How does a binder grip a surface where oily side chains lie right beside charged ones? That was the problem posed by this site on an archaeal molybdopterin synthase sulfur carrier subunit. Its strands, loops and helical turns mixed leucine, valine and phenylalanine with lysine, aspartate and threonine, so a partner had to cover the nonpolar parts without leaving polar groups buried and unpaired.

The binder was a nanobody, altered in steps, each made on the best design so far. All structures and effects on binding were computed, not measured, and reflect how a structure prediction model judged the interface.

Target sequence: MGKVVLYGELARRAGTREINVNTTGRTVLEILFNIAEQYNIKDLLFAKGKVRPFYLILIDGKDFLTLGLLNKQIEEEKEIKVIPVFHGGKS

Starting nanobody: QVQLQESGGGLVQAGGSLRLSCAASGTISSIDIMGWYRQAPGKERELVAGILRNGETFYADSVKSRFTISRDNAKNTVYLQMNSLKPEDTAVYYCAAIVFLGGRKTYWGQGTQVTVSS

Folding the sequences together gives this model.
């Protein structure tokens, strides 16, 4: 069983940090769309049918959003980290 | 709007070390993520390491513990320290800068060749 790990405001709005999902044979985009509907975070994660730009989406350390991999099928059960990057963070 | 210049690639024996540099210029205050990607012949470009605006870092599993990404904000430069190099690390290494403003835009450097001989 794979999972989605939500960070920051996503986790607060969803009411959970971790969501168990089957990832094998599905795309990241499909998984995120389904959980966004189920956990009422669609407006935070999507705009005009696309994932908003200020996220880092990591699977095994790979940056799926930057590499254009959101529509690639995941071959195993994986952990998908969804990390907001905001101006208000420490640095 | 963002220009990236990589340097530091070359030929090195297995077990050796290299340090890559990427200097950013242009509208650099808009950069949200700096990172290193690599592409071996016949393979897809893959993430190696990244550093967020807030200083948090992340790594591909294949390079974890051997590679370190760091940033010098005064010079607008990110570095990739590559230790314990293996022939499998042979690739063209690309610096990338990701800007969120105006939609997500990725700027790529021209790449620097790293060749690890056995």

Residues are numbered sequentially along each chain, not by an antibody scheme. Substitutions are always in the binder, whose three variable loops are called CDR1, CDR2 and CDR3.

The first step made F100I and R104W in CDR3. The binder's Phe100 had rested against target Pro53, Phe54 and Val85. Its Arg104 had hydrogen bonded to target Thr66 and the backbone of Pro53 and Tyr55, formed a salt bridge with Asp63 and leaned on Leu65. The variant was predicted to bind more weakly, and the model could not place it reliably. Tryptophan probably could not reproduce arginine's fan of hydrogen bonds, though losing the ring at 100 may also have mattered.

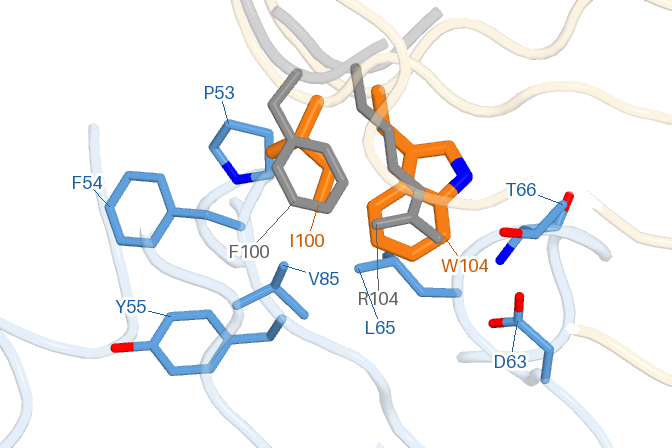
R104W and F100I overlaid on the earlier pose near target Pro53, Asp63 and Val85, with old side chains gray, new ones orange and target residues blue. Only one of the repeated predictions is pictured each time, with dashes for its possible hydrogen bonds; a bond that most other predictions lack is treated as absent in the text.

The next step paired F100I with R104T, putting the same contacts in play. This design was less likely to bind than the start, by the model, and had no dependable pose. Threonine can hydrogen bond but has little of arginine's reach. Since both steps shared F100I, neither separated the two positions.

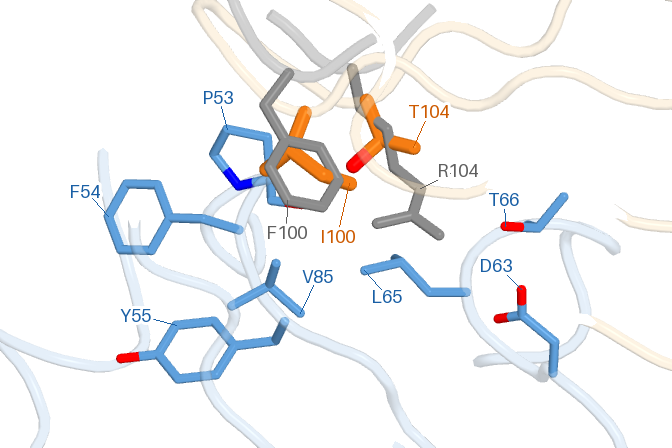
R104T and F100I on the earlier pose, beside target Pro53, Phe54, Asp63 and Thr66.

Four CDR2 substitutions followed: L52I, R53L, F58M and Y59D. Binder Leu52 had touched target Val85, binder Arg53 had grazed target His87, and binder Phe58 had lain on target Leu56, while the binder's Tyr59 had no lasting partner. Predicted binding was tighter, and this became the best design so far.

The new Ile52 and Met58 kept their predecessors' partners, Leu53 settled against target His87, and Asp59 stayed out of steady contact. The binder's framework also joined in, with Arg45 meeting target Leu67 and Trp108 meeting target Thr66 and Leu67, although binder Arg104 lost its salt bridge. Broader packing may explain the gain, but no single substitution can claim it.

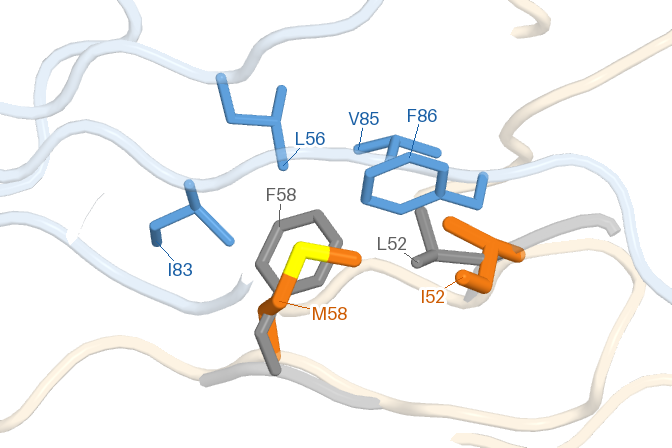
F58M and L52I near target Leu56 and Val85, with the old binder overlaid on the new pose.

L53Q and I98L then altered the binder leucine on target His87 and a CDR3 isoleucine on target Thr66. The model rated the pair less likely to bind and found no convincing placement. A more polar side chain at 53 or a shifted branch point at 98 could have loosened the fit.

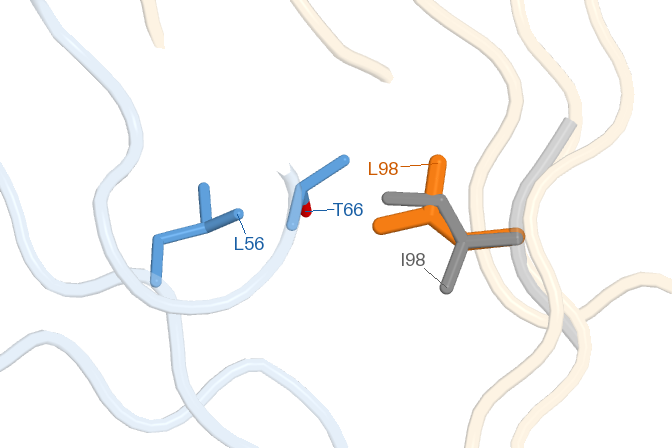
I98L beside target Leu56 and Thr66.

I52V trimmed the side chain touching target Val85, while N54H replaced an asparagine that skimmed target Phe86 and Gly88. Predicted binding was about the same, and neither was kept. Valine still reached target Val85, and histidine only brushed target His87, Gly88 and Gly89. Binder Asp32 gained a hydrogen bond to target His87 and binder Glu44 a salt bridge to target Lys62, apparently to little net effect.

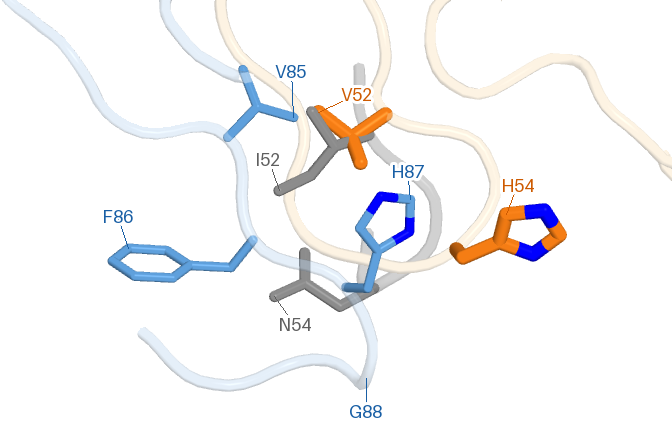
N54H and I52V along target Val85, Phe86, His87 and Gly88.

I33W, M58L and R104S spanned all three loops. Binder Ile33 had covered target Leu56 and Val85, and binder Met58 had shared that leucine. Binder Arg104 now lay against target Pro53 and Leu65, hydrogen bonding to Thr66 and the Tyr55 backbone. The result was predicted to bind far more weakly, with no trustworthy pose. Serine's inability to span the arginine's contacts is one plausible cause.

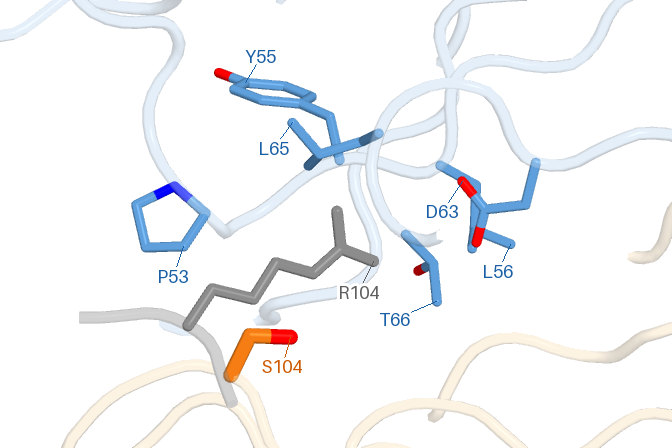
R104S among target Pro53, Tyr55, Leu65 and Thr66.

Next came M58F, at the methionine on target Leu56, and F100W, at the ring on target Pro53, Phe54 and Val85. This design was about as likely to bind, by the model, and was not carried forward.

The pose shifted. Binder Phe58 spread across target Tyr7, Leu56, Leu58, Lys81 and Ile83, and binder Trp100 met target Pro53, Phe54 and Phe86. However, framework Tyr37 lost its hydrogen bond to target Asp63, and framework Glu44 its packing against target Lys62. Gains and losses may have cancelled.

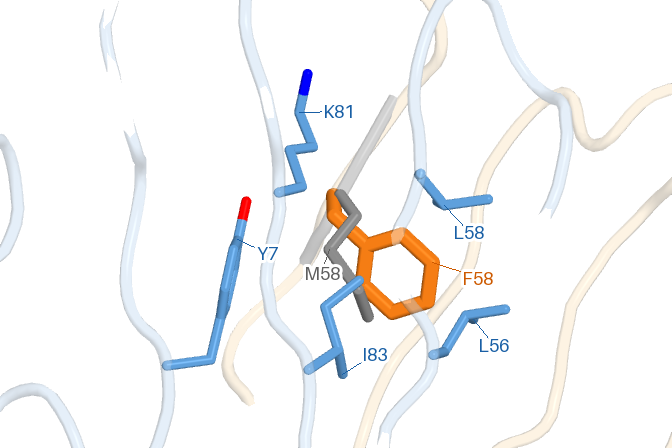
M58F with target Tyr7, Leu56, Leu58, Lys81 and Ile83, the old binder overlaid on the new pose.

Another step combined I52K, I98Y, F100W and R104V. The first two positions had touched target Val85 and Thr66 respectively, and the others had both gripped the region around target Pro53. Binding was predicted to be much weaker, and the binder's position was uncertain. A charge beside a nonpolar valine and the loss of arginine's hydrogen bonds were both possible costs.

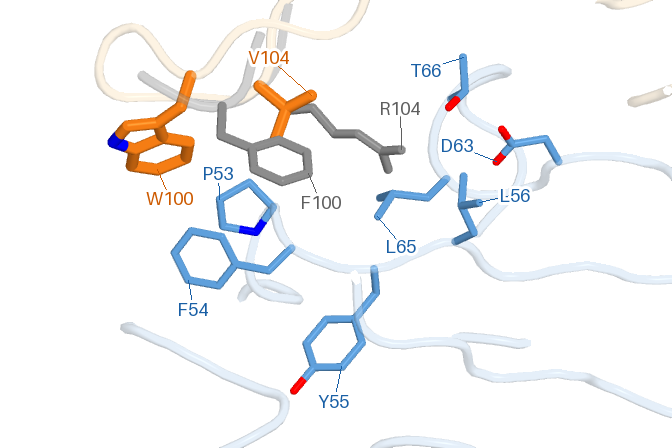
R104V and F100W on the earlier pose, near target Pro53, Phe54, Tyr55 and Thr66.

F100W was also tried with L53S, changing the ring on target Pro53, Phe54 and Val85 and the leucine on target His87. By the model, this variant was far less likely to bind, and no clear pose emerged. Because F100W had been tolerated alongside M58F, suspicion falls on the serine, although the tryptophan may have needed its earlier companion.

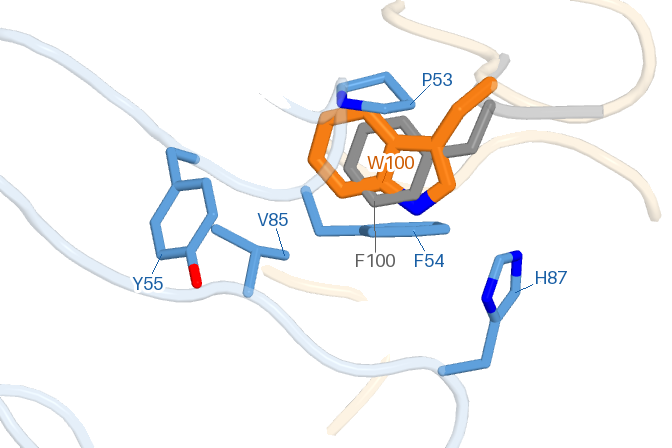
F100W beside target Pro53, Phe54 and Val85.

N54D and F100M replaced the asparagine at the edge of target Phe86 and Gly88 and the same CDR3 ring. The pair was predicted to bind far more weakly and could not be placed with confidence. Flexible methionine may have been a poor stand-in for a flat ring against proline and phenylalanine.

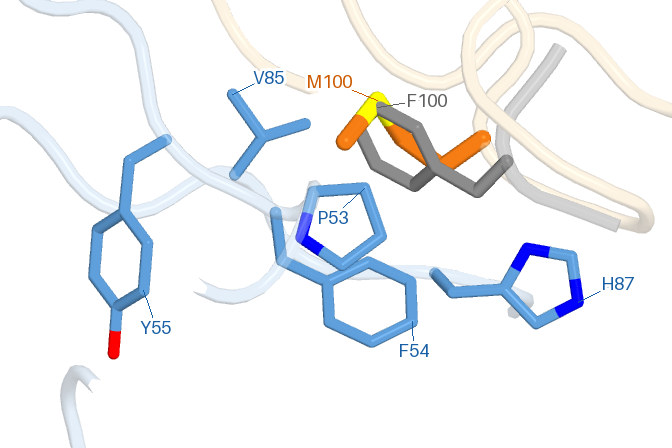
F100M facing target Pro53, Phe54 and Val85.

I52L, I98V, G103A and R104Y arrived together. Binder Ile52 had touched target Val85, binder Ile98 target Thr66, and binder Gly103 just the edge of target Pro53, while the arginine bonded to target Tyr55 and Thr66. The model judged binding much less likely and left the pose unresolved. Three changes were chemically modest, which points tentatively to the arginine, though replacing glycine can also reshape a loop.

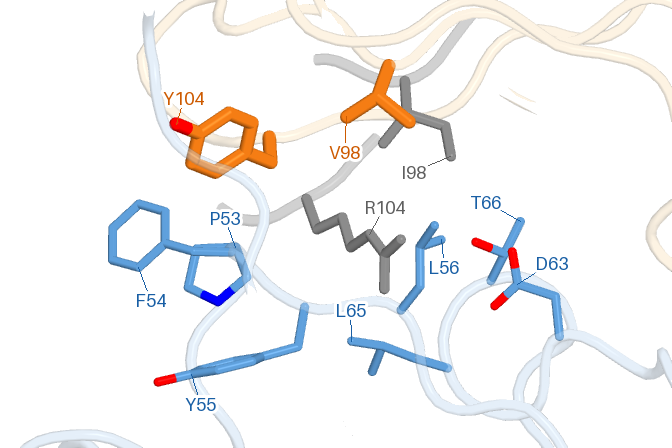
R104Y and I98V on the earlier pose, with target Pro53, Tyr55, Leu65 and Thr66.

N54R and F100Y revisited the light contact near target Phe86 and the ring on target Pro53, Phe54 and Val85. Far weaker binding was predicted, without a reliable structure. Tyrosine retained the ring, so aromatic character alone was apparently not enough. Its hydroxyl, or the long cation at 54, may have fitted badly.

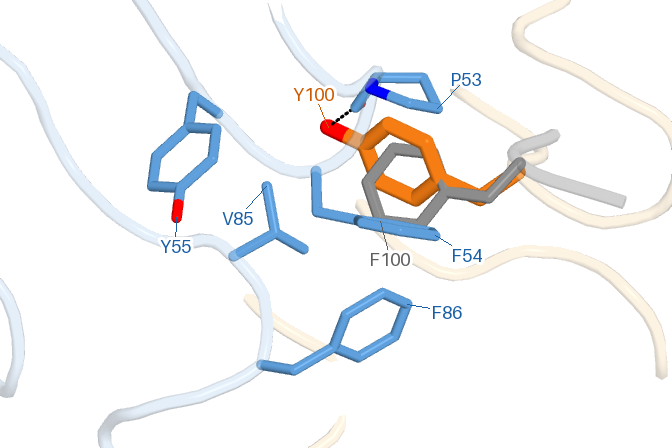
F100Y near target Pro53, Phe54, Val85 and Phe86.

I98S and R104E changed two binder residues that had both contacted target Thr66, one by packing and one by a hydrogen bond. The variant was far less likely to bind, by the model, and lacked a settled pose. Serine offered less nonpolar surface, and glutamate probably put a negative charge near target Asp63 while removing hydrogen bond donors.

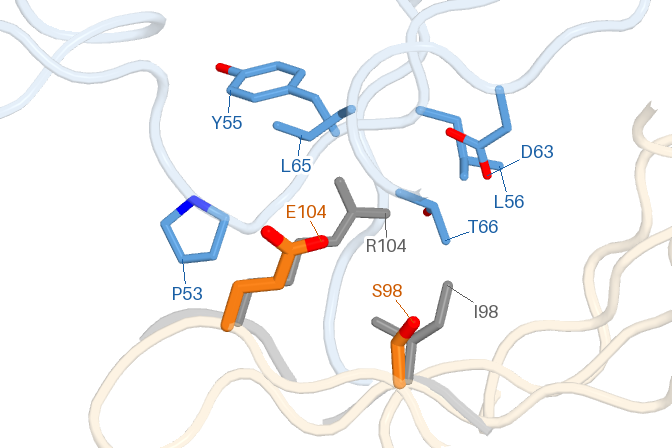
R104E and I98S on the earlier pose, near target Tyr55, Asp63 and Thr66.

I33W and E56W introduced two tryptophans. Binder Ile33 had sat on target Leu56 and Val85, whereas binder Glu56 had made no consistent contact. This design was predicted to bind more tightly and became the best design so far.

Binder Trp33 covered the same two residues with a larger surface, and binder Trp56 lightly touched target Ile83. Fuller coverage of this nonpolar patch is a reasonable explanation. It also suggests that I33W alone had not sunk the earlier variant containing M58L and R104S.

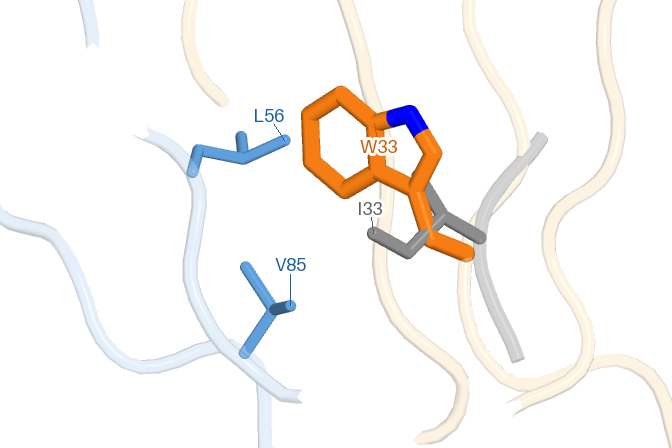
I33W against target Leu56 and Val85.

On that background, L53F and I98W enlarged the side chains on target His87 and Thr66. Predicted binding was much weaker. Binder Phe53 merely grazed target Lys90, while binder Trp98 lay against target Tyr55, Leu56 and Val85. The binder lost Arg104's bond to the target Tyr55 backbone, along with the packing of Thr106 and Trp108 on target Thr66 and Leu67 respectively. The bulky indole may have made its new contacts at the expense of those along the target's helix.

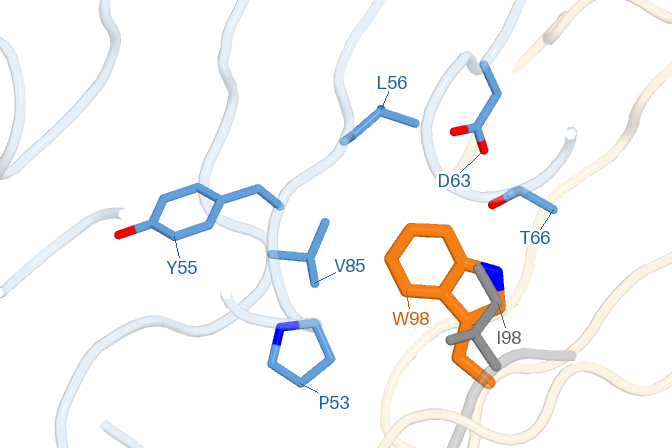
I98W among target Tyr55, Leu56, Thr66 and Val85.

M58F and F100W then returned. By now binder Met58 only brushed target Leu56, Leu58 and Ile83, while binder Phe100 still rested on target Pro53, Phe54 and Val85. This time the pair was predicted to bind far more tightly, and both substitutions were kept.

Binder Phe58 pressed against target Leu56 and Leu58. Binder Trp100 retained the old ring's partners and added a hydrogen bond to the target Pro53 backbone, something an indole can offer and a phenyl ring cannot. The gain came despite losing binder Arg104's bond to target Tyr55 and binder Thr106's contact with target Thr66. Since this pair had earlier made no difference, its value apparently depended on one or both of the tryptophans at 33 and 56.

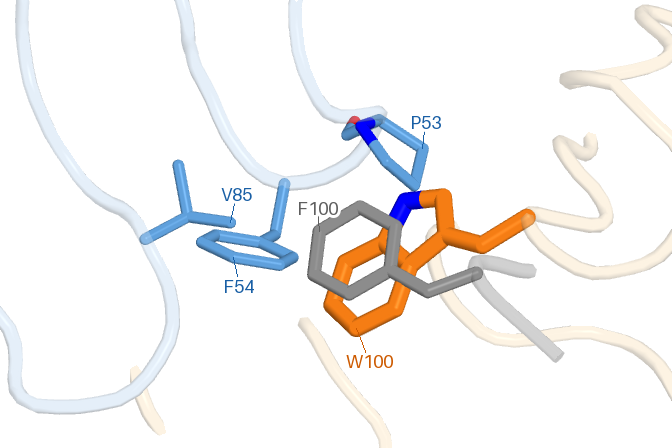
F100W with target Pro53, Phe54 and Val85.

N54D, L101R and K105P followed. Binder Asn54 had only skimmed target Phe86, and the binder's Leu101 and Lys105 had no regular partners. The model found this design more likely to bind, making it the best design so far. Binder Asp54 now lay against target His87, while the new Arg101 and Pro105 remained out of steady contact. The histidine contact may have helped, or proline may have stiffened CDR3, but the contacts cannot decide this. N54D's presence here makes F100M the likelier culprit in their earlier pairing.

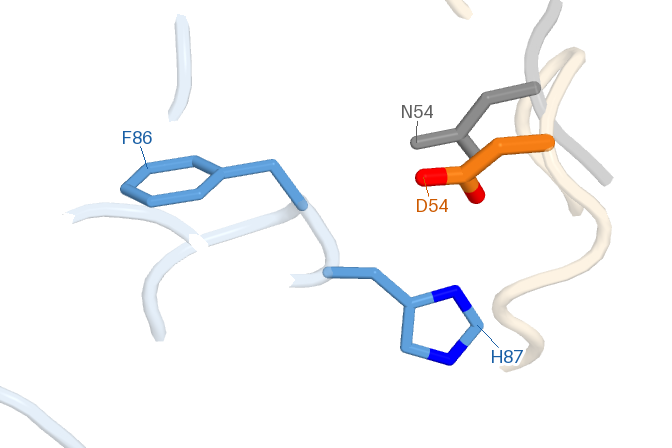
N54D beside target Phe86 and His87.

L53G, W56E, R101S and P105Y came next. Of the binder residues replaced, only Trp56 had steady partners, having settled onto target Ile83, Val85 and His87. The variant was predicted to bind far more weakly, with no credible pose. Exchanging that broad ring for a carboxylate probably uncovered the nonpolar patch, and adding glycine while removing proline may have loosened the loops.

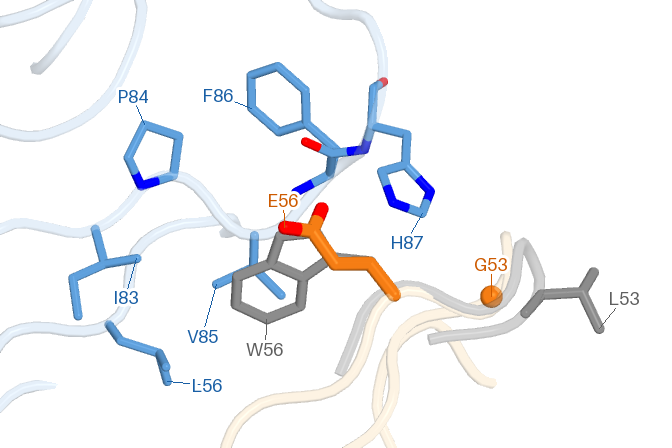
W56E and L53G on the earlier pose, near target Ile83, Val85 and His87.

The best design overall was therefore the one completed by N54D, L101R and K105P. It also carried I33W, L52I, R53L, E56W, Y59D and F100W, with position 58 back at phenylalanine. Its interface was modelled confidently, and it was predicted to bind far more tightly than the start.

Final nanobody: QVQLQESGGGLVQAGGSLRLSCAASGTISSIDWMGWYRQAPGKERELVAGIILDGWTFDADSVKSRFTISRDNAKNTVYLQMNSLKPEDTAVYYCAAIVWRGGRPTYWGQGTQVTVSS

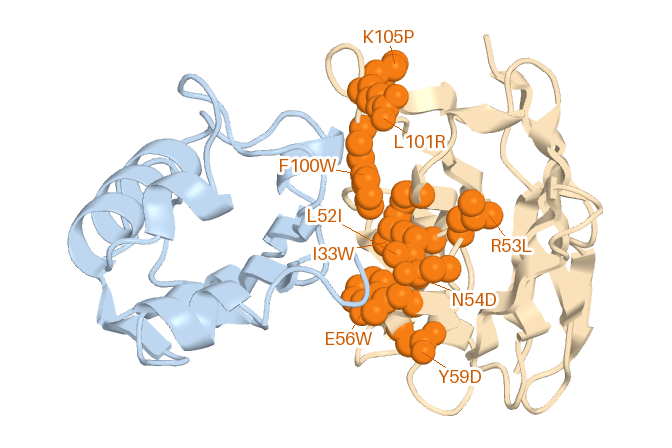
The final complex, with the target pale blue, the binder pale orange and side chains that differ from the start as orange spheres.

For this target, the predictions favored broad aromatic cover of the nonpolar patch. The binder's Trp33, Trp56 and Phe58 spread over target Leu56, Leu58, Ile83 and Val85, supported by an aliphatic residue at binder position 52. In that company, binder Trp100 both packed against and hydrogen bonded to the target's Pro53 loop. Binder Ile98 and Arg104 held target Thr66, with the long arginine also reaching the Pro53 backbone, and binder Asp54 met target His87. The unchanged framework supplied a largely polar rim, pairing Tyr37 with target Asp63, Glu44 with target Lys62 and Lys72, and Asp61 with target Lys81, while its Trp108 covered target Thr66 and Leu67.

The predictions disfavored every variant that replaced the binder's Arg104, Ile98 or Leu53, although that leucine ended with no steady contact to explain it. They also went against designs with isoleucine, methionine or tyrosine at 100, lysine at 52, or a return to glutamate at 56. All of these substitutions came in groups, so the preferences are best read together: large rings over the nonpolar patch, a long hydrogen bond donor at 104, and matching charges around the edge.